# Mutations in an antibody Fv against a Novosphingobium PepSY domain-containing protein

Target, a PepSY domain-containing protein from Novosphingobium: MAVPALAQADRFAADPRLDNKADSYGVSSRQAAHKCVAAAEDAAKTARFTGVEVIGIKTVERKSDGYEIEGWIRVSGGGPEWRDNAPARGSFECEISRGKIVDLDFDEISGL

Starting Fv, with heavy (H:) and light (L:) chains each numbered sequentially: VH: EVQLEESGPELVRPGTSVKISCKASGYTFTSYHTGWVKQRPGHGFEWIGDIWVKVLFVTNNEKFRGKAILTADTSSSTAYMQLSSLTSEDSAVYFCARSNRKIIELNYWGQGTSVTVSS VL: DIVLTQAAFSNPVTLGASASISCRSSKSLQDDAGNTYLYWYLQKPGQSPQLLIYQASNRFSGAPDRFSGSGSGTDFTLRISRVEAEDVGVYYCAQDIRIPYTFGGGTKLEIK

Co-folded model of the target and the binder:
Amino acid sequence: MAVPALAQADRFAADPRLDNKADSYGVSSRQAAHKCVAAAEDAAKTARFTGVEVIGIKTVERKSDGYEIEGWIRVSGGGPEWRDNAPARGSFECEISRGKIVDLDFDEISGL
Amino acid sequence: EVQLEESGPELVRPGTSVKISCKASGYTFTSYHTGWVKQRPGHGFEWIGDIWVKVLFVTNNEKFRGKAILTADTSSSTAYMQLSSLTSEDSAVYFCARSNRKIIELNYWGQGTSVTVSS
Amino acid sequence: DIVLTQAAFSNPVTLGASASISCRSSKSLQDDAGNTYLYWYLQKPGQSPQLLIYQASNRFSGAPDRFSGSGSGTDFTLRISRVEAEDVGVYYCAQDIRIPYTFGGGTKLEIK
Repeated sequence: MAVPALAQADRFAADPRLDNKADSYGVSSRQAAHKCVAAAEDAAKTARFTGVEVIGIKTVERKSDGYEIEGWIRVSGGGPEWRDNAPARGSFECEISRGKIVDLDFDEISGL
Repeated sequence: EVQLEESGPELVRPGTSVKISCKASGYTFTSYHTGWVKQRPGHGFEWIGDIWVKVLFVTNNEKFRGKAILTADTSSSTAYMQLSSLTSEDSAVYFCARSNRKIIELNYWGQGTSVTVSS
Repeated sequence: DIVLTQAAFSNPVTLGASASISCRSSKSLQDDAGNTYLYWYLQKPGQSPQLLIYQASNRFSGAPDRFSGSGSGTDFTLRISRVEAEDVGVYYCAQDIRIPYTFGGGTKLEIK
């Protein structure tokens, strides 16, 4: 008996730019966005931010081999050198090629 | 010279865990992905997953989700794979290999780590 | 999952003769841009696999020029001209067009 993989609830289920239509490589824009959101939050947590949340999808660009996802991310709690613990907001850009994250960059967040 | 050196053979009991290391040299570790592959006699090769060490992001074959945990330590240029809840089906040779960013061109391989699970 | 099918044994060949090894994919490994995501590996006895051919027809660095790859879509062939004793081993095809990446069952080259 195989236990079904637990699907994480899609915080962006209502976003009209995302759908479940698989591309030629078997990957949908919703799957790509989910992977990118998870990766962006994990990268921020690895950089020791404790308050980490992707707050929205900025763009969804379809590419010949996959997707480019831009999103908005808010972080806080960046350790002793993070000034006054104020939340910071910035963006990330994530590239998916045939289901694999191949690039991930952040803008406007010190320490990322 | 690109090299990947895996840790030595493991003889382990069912229900335990084992952690295999893969030390990379001769290239910039963070510029490549490190993939993991299982080889059992009569079953060929099975791709387990890879890790993009720039951001420590893991892509899994769903078959191995929960079985294999991929990590890396960029300061020592070493990738790791931990296999949990071992059974006889986990007895195999496990290879690490360097992979390009956009393609799974497993172009340089470690020497393999034999894991034998016996009661 | 994409299934790659290989015969377990090649036709036996004499040293210096040519050999061909086939790989058939359950789905096309070619995208709309014409890229082909098929690879050939050789595992010599007691050794790690080594990459011979990437993207169907390109020899990897260090692969002897007697190895050539051809095919498109779902049918692929590795050709070995002037077979040498050092060519003994098991030849595997592999694909990375879709996750999970998969390997063929391997074809053992036999020298008469």

All complexes here were modelled, and the binding outcomes are predictions drawn from them rather than measurements.

## Trial 1: H:D50T

H:D50T was predicted to be deleterious. In the parent (the best design so far, here the starting Fv), H:Asp50 of CDR-H2 formed a salt bridge with target Lys100. The threonine variant could not be placed reliably on the target, so its contacts were unknown. Threonine has no charge to pair with the lysine, which probably accounted for the loss.

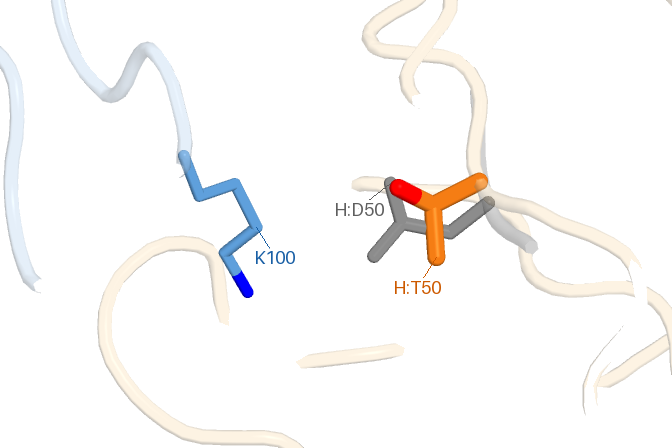
H:D50T beside target Lys100, with the old side chain in gray, the new one in orange and the target in blue. Each close-up shows one of several predicted models, with close polar atoms joined by dashes; the discussion ignores those that don't recur across predictions.

## Trial 2: L:R98K

The L:R98K variant was predicted to bind more weakly. L:Arg98 in CDR-L3 had hydrogen-bonded to the backbone of target Ser24 and rested against target Tyr25; with lysine, no dependable binding mode emerged. Lysine keeps the charge but lacks the flat guanidinium group, which may be better suited to lying beside a ring while donating a hydrogen bond.

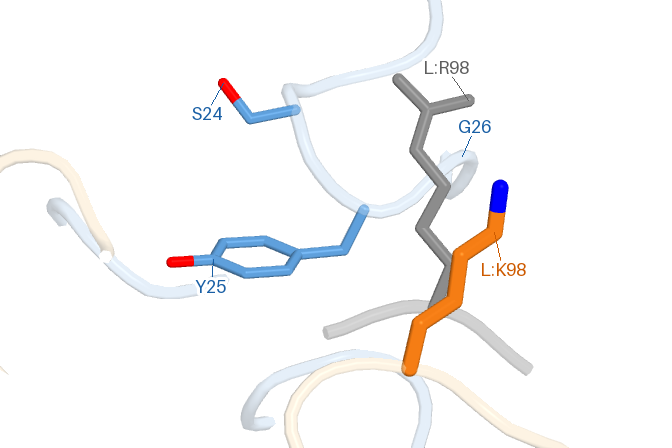
L:R98K with target Ser24, Tyr25 and Gly26.

## Trial 3: H:D50S

H:D50S was predicted to be damaging. The model gave no trustworthy placement for the variant, and serine cannot reproduce the parent's salt bridge to target Lys100. Together with the threonine result, this suggested that a small hydroxyl side chain, branched or not, was a poor substitute for the carboxylate.

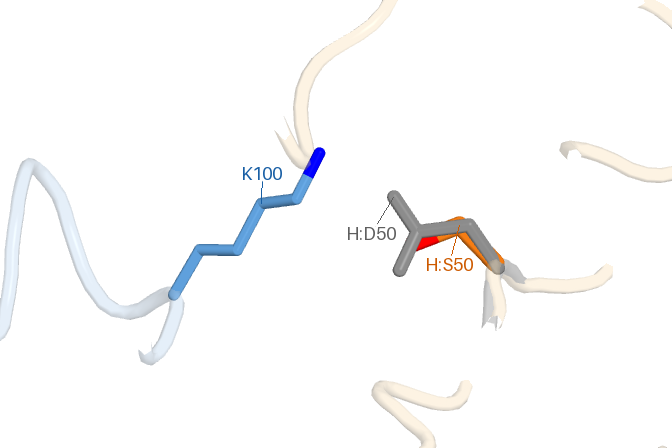
H:D50S overlaid on the parent's pose, next to target Lys100.

## Trial 4: L:I99T

Weaker binding was predicted for L:I99T. L:Ile99 in CDR-L3 had lain against target Gly99, a loop residue whose lack of a side chain lets a partner approach the backbone closely. The variant's position on the target was uncertain. A shorter, more polar side chain may have covered this patch less well.

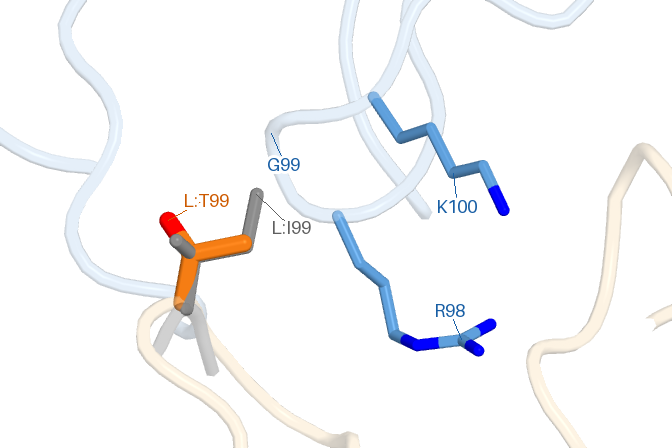
L:I99T near target Arg98, Gly99 and Lys100.

## Trial 5: H:D50E + H:F57N + L:R98K

H:D50E + H:F57N + L:R98K was predicted to be neutral, and the starting Fv remained the parent. H:Glu50 kept the salt bridge to target Lys100, consistent with charge being what mattered there. In CDR-H2, H:Asn57 touched target Ile101 but not target Ala39, whereas phenylalanine had reached both. L:Lys98 only grazed target Tyr25.

Elsewhere, the backbone of L:Ile97 gained a hydrogen bond to target Arg98, H:His33 lost its bond to target Lys100, and L:Asp31 parted from target Tyr25. Since L:R98K alone had been unfavorable, its companions may have compensated, though their roles could not be separated.

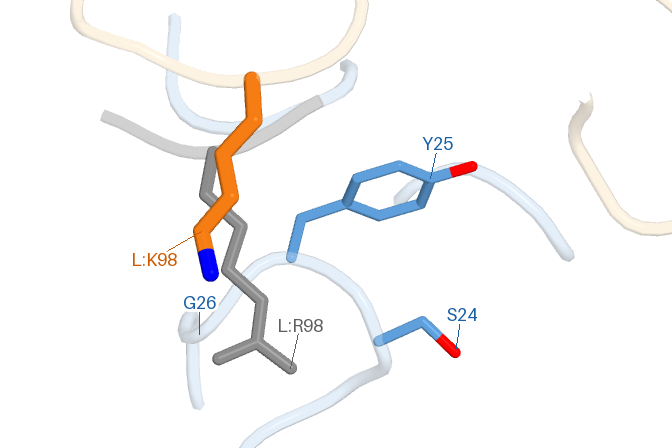
L:R98K from this combination, with target Ser24, Tyr25 and Gly26.

## Trial 6: H:F57I

H:F57I was predicted to be beneficial and was carried forward. Like phenylalanine, H:Ile57 contacted Ala39 on a target helix and Ile101 on a target strand, but it also reached target Leu104. The branched aliphatic side chain may have fitted this hydrophobic patch between helix and strand more snugly than the phenyl ring.

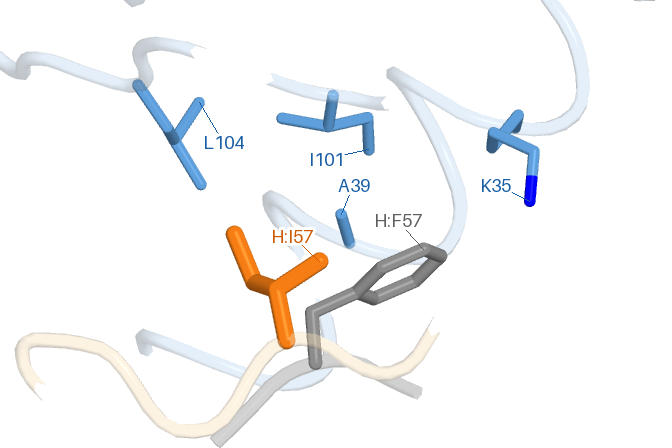
H:F57I among target Lys35, Ala39, Ile101 and Leu104.

## Trial 7: H:D50R

H:D50R was predicted to be strongly deleterious. It replaced the salt-bridge partner of target Lys100 with a long, positively charged side chain, and no credible complex resulted. Repulsion and crowding, on top of the missing acid, would explain a larger penalty than serine or threonine had incurred.

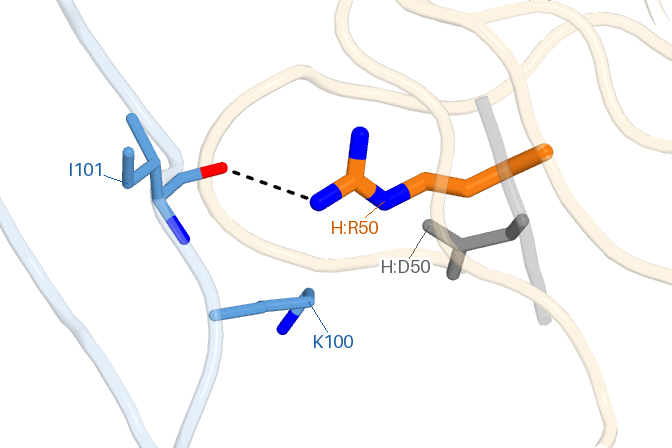
H:D50R with target Lys100 and Ile101.

## Trial 8: H:H33Y + L:Y37E

The pair H:H33Y + L:Y37E was predicted to be damaging. In CDR-H1, H:Tyr33 stayed against target Lys100 but traded histidine's hydrogen bond with it for one to the backbone of target Ile101. In CDR-L1, L:Glu37 replaced tyrosine's packing against target Arg98 with a salt bridge, and hydrogen-bonded to target Tyr25.

Other light-chain contacts formed with target Ser24 and Gly26. However, H:Ile57 left target Leu104, L:Ile99 left target Gly99, and the backbone of L:Asp96 lost its bond to target Arg98. The new polar contacts may have come at the expense of the overall fit.

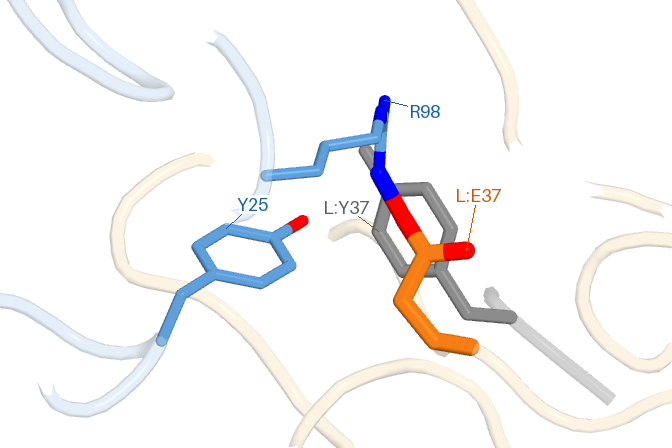
L:Y37E with target Tyr25 and Arg98.

## Trial 9: H:L56F + H:R101I + L:Y37I

With H:L56F + H:R101I + L:Y37I, the Fv was predicted to bind more weakly. H:Phe56 in CDR-H2 made fuller contact with target Thr46 than leucine had. H:Ile101 in CDR-H3 still touched target Val102 but lacked arginine's hydrogen bond to its backbone, and L:Ile37 merely brushed target Arg98.

H:Glu105 gained a salt bridge to target Lys100 and L:Asp32 engaged target Tyr25, while hydrogen bonds from H:Lys102 to target Arg98 and from L:Asp31 to target Tyr25 disappeared. The losses apparently outweighed the gains, but no single mutation could be blamed.

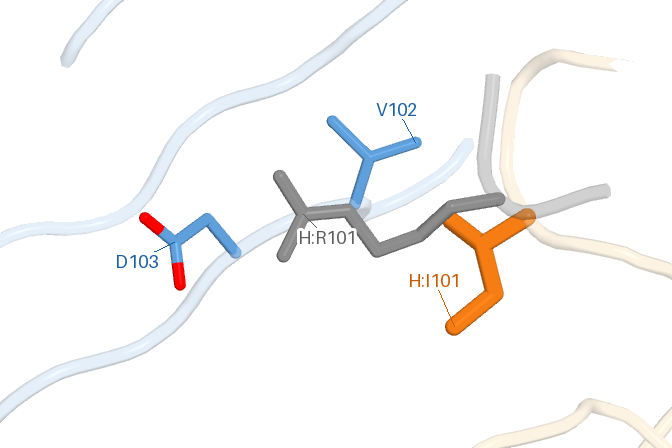
H:R101I beside target Val102 and Asp103.

## Trial 10: H:I104V + L:I99P

H:I104V + L:I99P was predicted to be severely damaging. In the parent, H:Ile104 of CDR-H3 had only skimmed target Arg98, whereas L:Ile99 had covered target Gly99 and Lys100. The variant could not be positioned with any certainty. Proline restricts the backbone and may have distorted CDR-L3, although an effect of the valine could not be excluded.

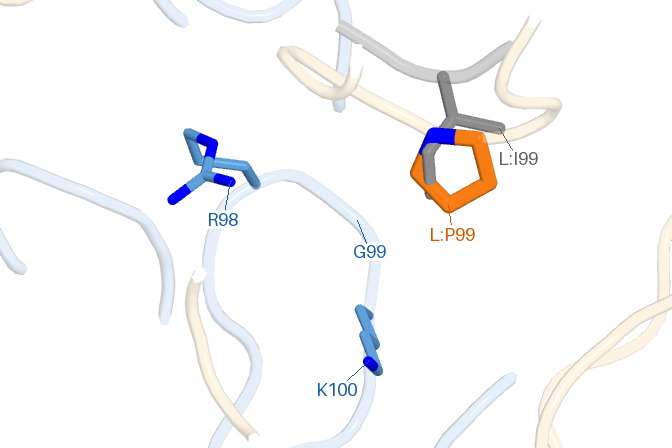
L:I99P with target Arg98, Gly99 and Lys100.

## Trial 11: L:D96K

Much weaker binding was predicted for L:D96K. L:Asp96 in CDR-L3 had held target Arg98 through a salt bridge and a hydrogen bond from its own backbone. No reliable arrangement was found for the lysine variant. As with H:D50R, reversing the charge probably turned attraction to a basic target residue into repulsion.

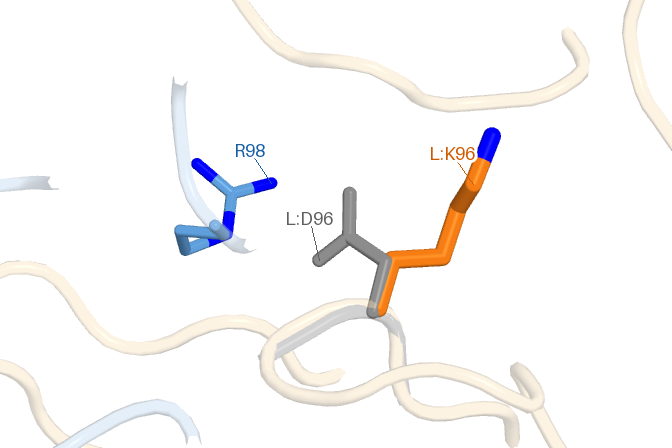
L:D96K overlaid on the parent's pose, next to target Arg98.

## Trial 12: H:W52F + H:R101H

H:W52F + H:R101H was predicted to be advantageous, and this variant became the parent. The smaller H:Phe52 in CDR-H2 kept tryptophan's contact with target Val102 but not with target Asp103. H:His101 stayed against target Val102, giving up arginine's bond to its backbone, and newly touched and hydrogen-bonded to target Ser97 and Lys100.

Salt bridges formed from H:Lys54 to target Asp103 and from H:Glu105 to target Arg98, and H:Val55 met target Leu104. Meanwhile, H:His33 and L:Arg98 lost hydrogen bonds, and H:Lys102 left target Val102. Smaller side chains may have let the heavy-chain loops settle better along the strand, but neither mutation was tested alone.

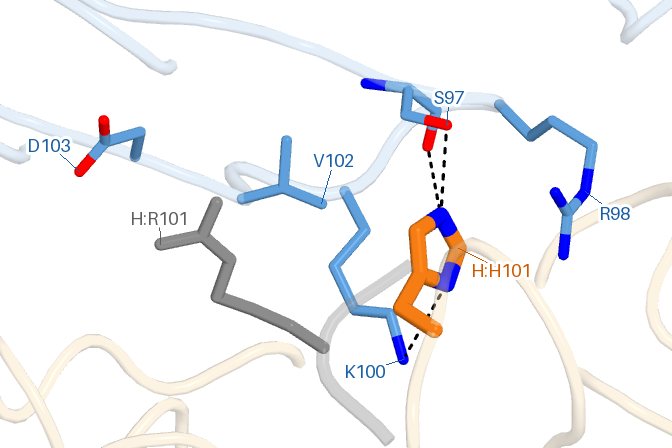
H:R101H among target Ser97, Arg98, Lys100, Val102 and Asp103.

## Trial 13: H:V55I + H:I57W + L:I99L

The H:V55I + H:I57W + L:I99L variant was predicted to bind more tightly, and all three mutations were kept. H:Ile55 in CDR-H2 maintained valine's contact with target Leu104. H:Trp57 gave up that leucine but retained target Ala39 and Ile101 and spread along the helix to target Ala38 and Asp42. L:Leu99 still covered target Gly99, though no longer target Lys100.

In addition, H:Phe52 reached target Asp103, and H:Lys54 and L:Arg98 bonded to the backbones of target Leu104 and Ser24, respectively. Broader coverage of the helix by the indole was a plausible contributor, but the trial did not isolate it.

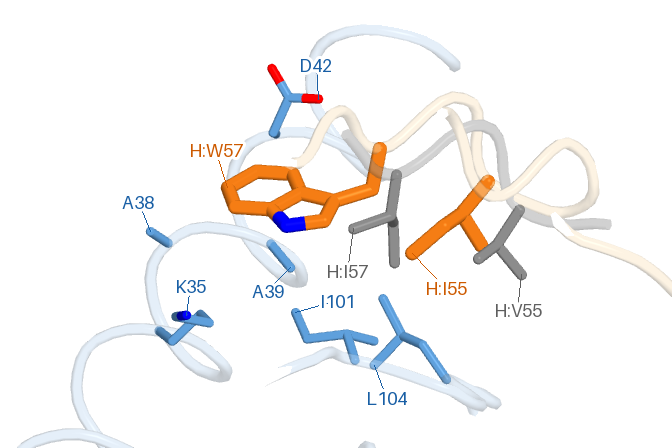
H:V55I + H:I57W with target Lys35, Ala38, Ala39, Asp42, Ile101 and Leu104.

## Trial 14: L:A33D

L:A33D was predicted to be deleterious. L:Ala33 in CDR-L1 had made no lasting contact, and aspartate added a hydrogen bond to target Ser64. However, the bonds from H:Lys54 to the backbone of target Leu104 and from L:Tyr101 to target Lys100 were lost. The peripheral gain may have drawn the Fv away from more useful interactions.

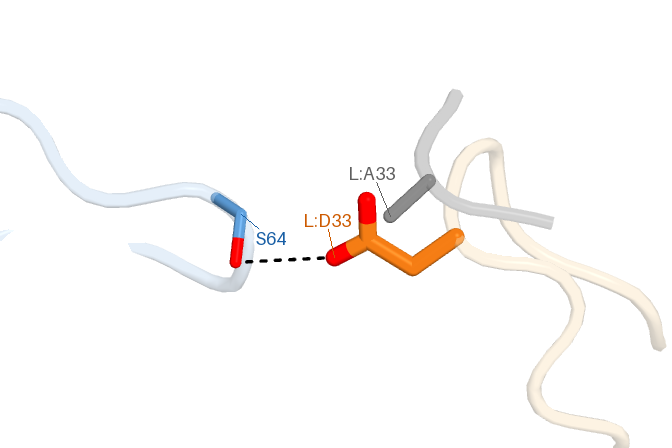
L:A33D beside target Ser64.

## Trial 15: H:W57V + L:D31L + L:L99W

H:W57V + L:D31L + L:L99W was predicted to be highly deleterious. No convincing complex was obtained, so only the parent's contacts offered clues. Valine was probably too small to span the target helix as H:Trp57 had. The leucine side chain in CDR-L1 could not replace the hydrogen bond from L:Asp31 to target Tyr25, and tryptophan may have been too bulky against target Gly99. Any of these could have contributed.

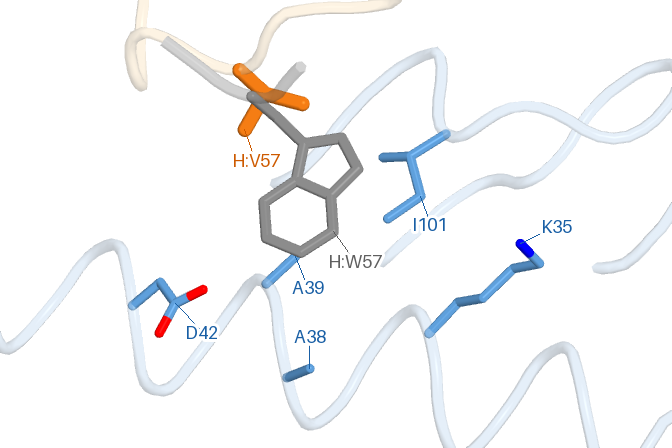
H:W57V with target Lys35, Ala38, Ala39, Asp42 and Ile101.

## Trial 16: L:Y37L

L:Y37L was predicted to weaken binding. Leucine touched target Tyr25 and Arg98, just as tyrosine did in this parent, but the backbones of H:Lys102 and L:Asp96 lost their hydrogen bonds to that arginine. L:Asp32 also rearranged against target Ser24, and H:Phe52 reached target Ile101. The tyrosine ring may have helped orient target Arg98, an inference consistent with the unfavorable combinations containing L:Y37E and L:Y37I.

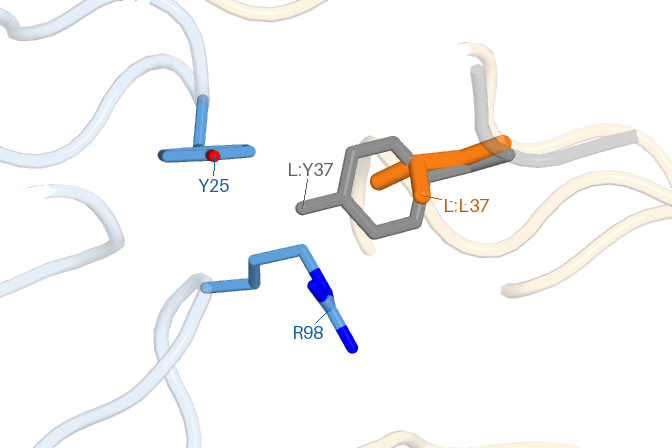
L:Y37L with target Tyr25 and Arg98.

## Trial 17: H:E105M

H:E105M was predicted to be beneficial and was retained. H:Glu105 in CDR-H3 had formed salt bridges with target Arg98 and Lys100, whereas methionine made no persistent contact. The backbone bond from H:Lys102 to target Arg98 also vanished, so the contacts did not explain the gain. Possibly, with H:Asp50 and L:Asp96 already pairing those basic residues, another acid cost more to desolvate than it returned.

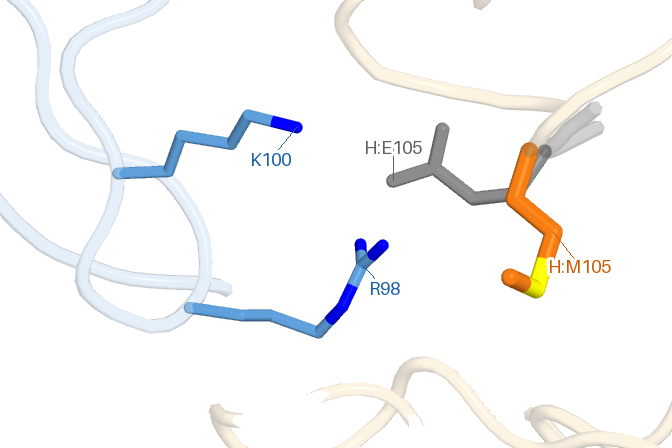
H:E105M near target Arg98 and Lys100.

## Final design: H:W52F + H:V55I + H:F57W + H:R101H + H:E105M + L:I99L

The best design came from trial 17 and included the changes kept in trials 6, 12 and 13, with H:Phe57 passing through isoleucine to tryptophan. It was predicted to bind much more tightly than the starting Fv, and its interface was modelled with confidence.

Final Fv: VH: EVQLEESGPELVRPGTSVKISCKASGYTFTSYHTGWVKQRPGHGFEWIGDIFVKILWVTNNEKFRGKAILTADTSSSTAYMQLSSLTSEDSAVYFCARSNHKIIMLNYWGQGTSVTVSS VL: DIVLTQAAFSNPVTLGASASISCRSSKSLQDDAGNTYLYWYLQKPGQSPQLLIYQASNRFSGAPDRFSGSGSGTDFTLRISRVEAEDVGVYYCAQDIRLPYTFGGGTKLEIK

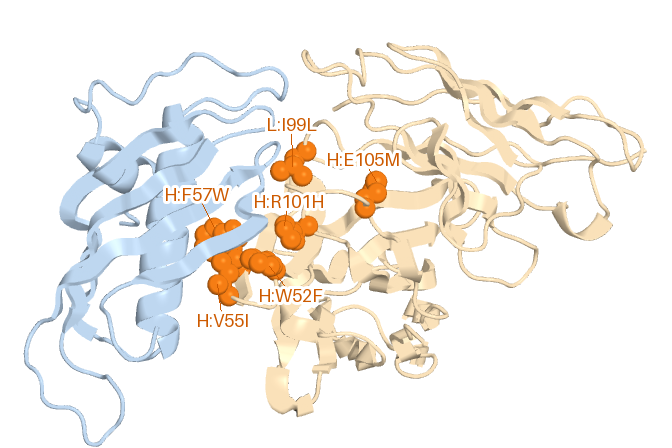
The final complex, with the target in pale blue, the Fv in pale orange and side chains that differ from the start as orange spheres.

## What the predictions favored

The predictions favored acidic partners for the target's basic residues: an acid at H:50 for target Lys100, with glutamate tolerated in one combination, and L:Asp96 for target Arg98. On the flanks, H:Lys54 paired with target Asp103 and Asp105, and H:Lys102 with target Glu95, though neither lysine was varied.

The target's helix and its strand from Ile101 to Leu104 were best served by hydrophobic or aromatic side chains: H:Phe52, H:Ile55, H:Trp57 and H:His101, all introduced in combinations. In the final model, H:His101 retained only its contact with target Val102. On the light chain, the preferred arrangement was a medium-sized aliphatic residue at L:99 against target Gly99, L:Tyr37 against target Tyr25 and Arg98, and L:Asp31 and L:Arg98 hydrogen-bonding to the target's Ser24–Tyr25 loop.

The predictions argued most clearly against positive charge at H:50 or L:96. They also disfavored small neutral residues at H:50, replacement of L:Tyr37, aspartate at L:33, L:R98K on its own, and threonine at L:99, where proline and tryptophan were suspect as well. Extra polar contacts were no guarantee of tighter predicted binding: methionine was preferred at H:105 even over a salt-bridging glutamate.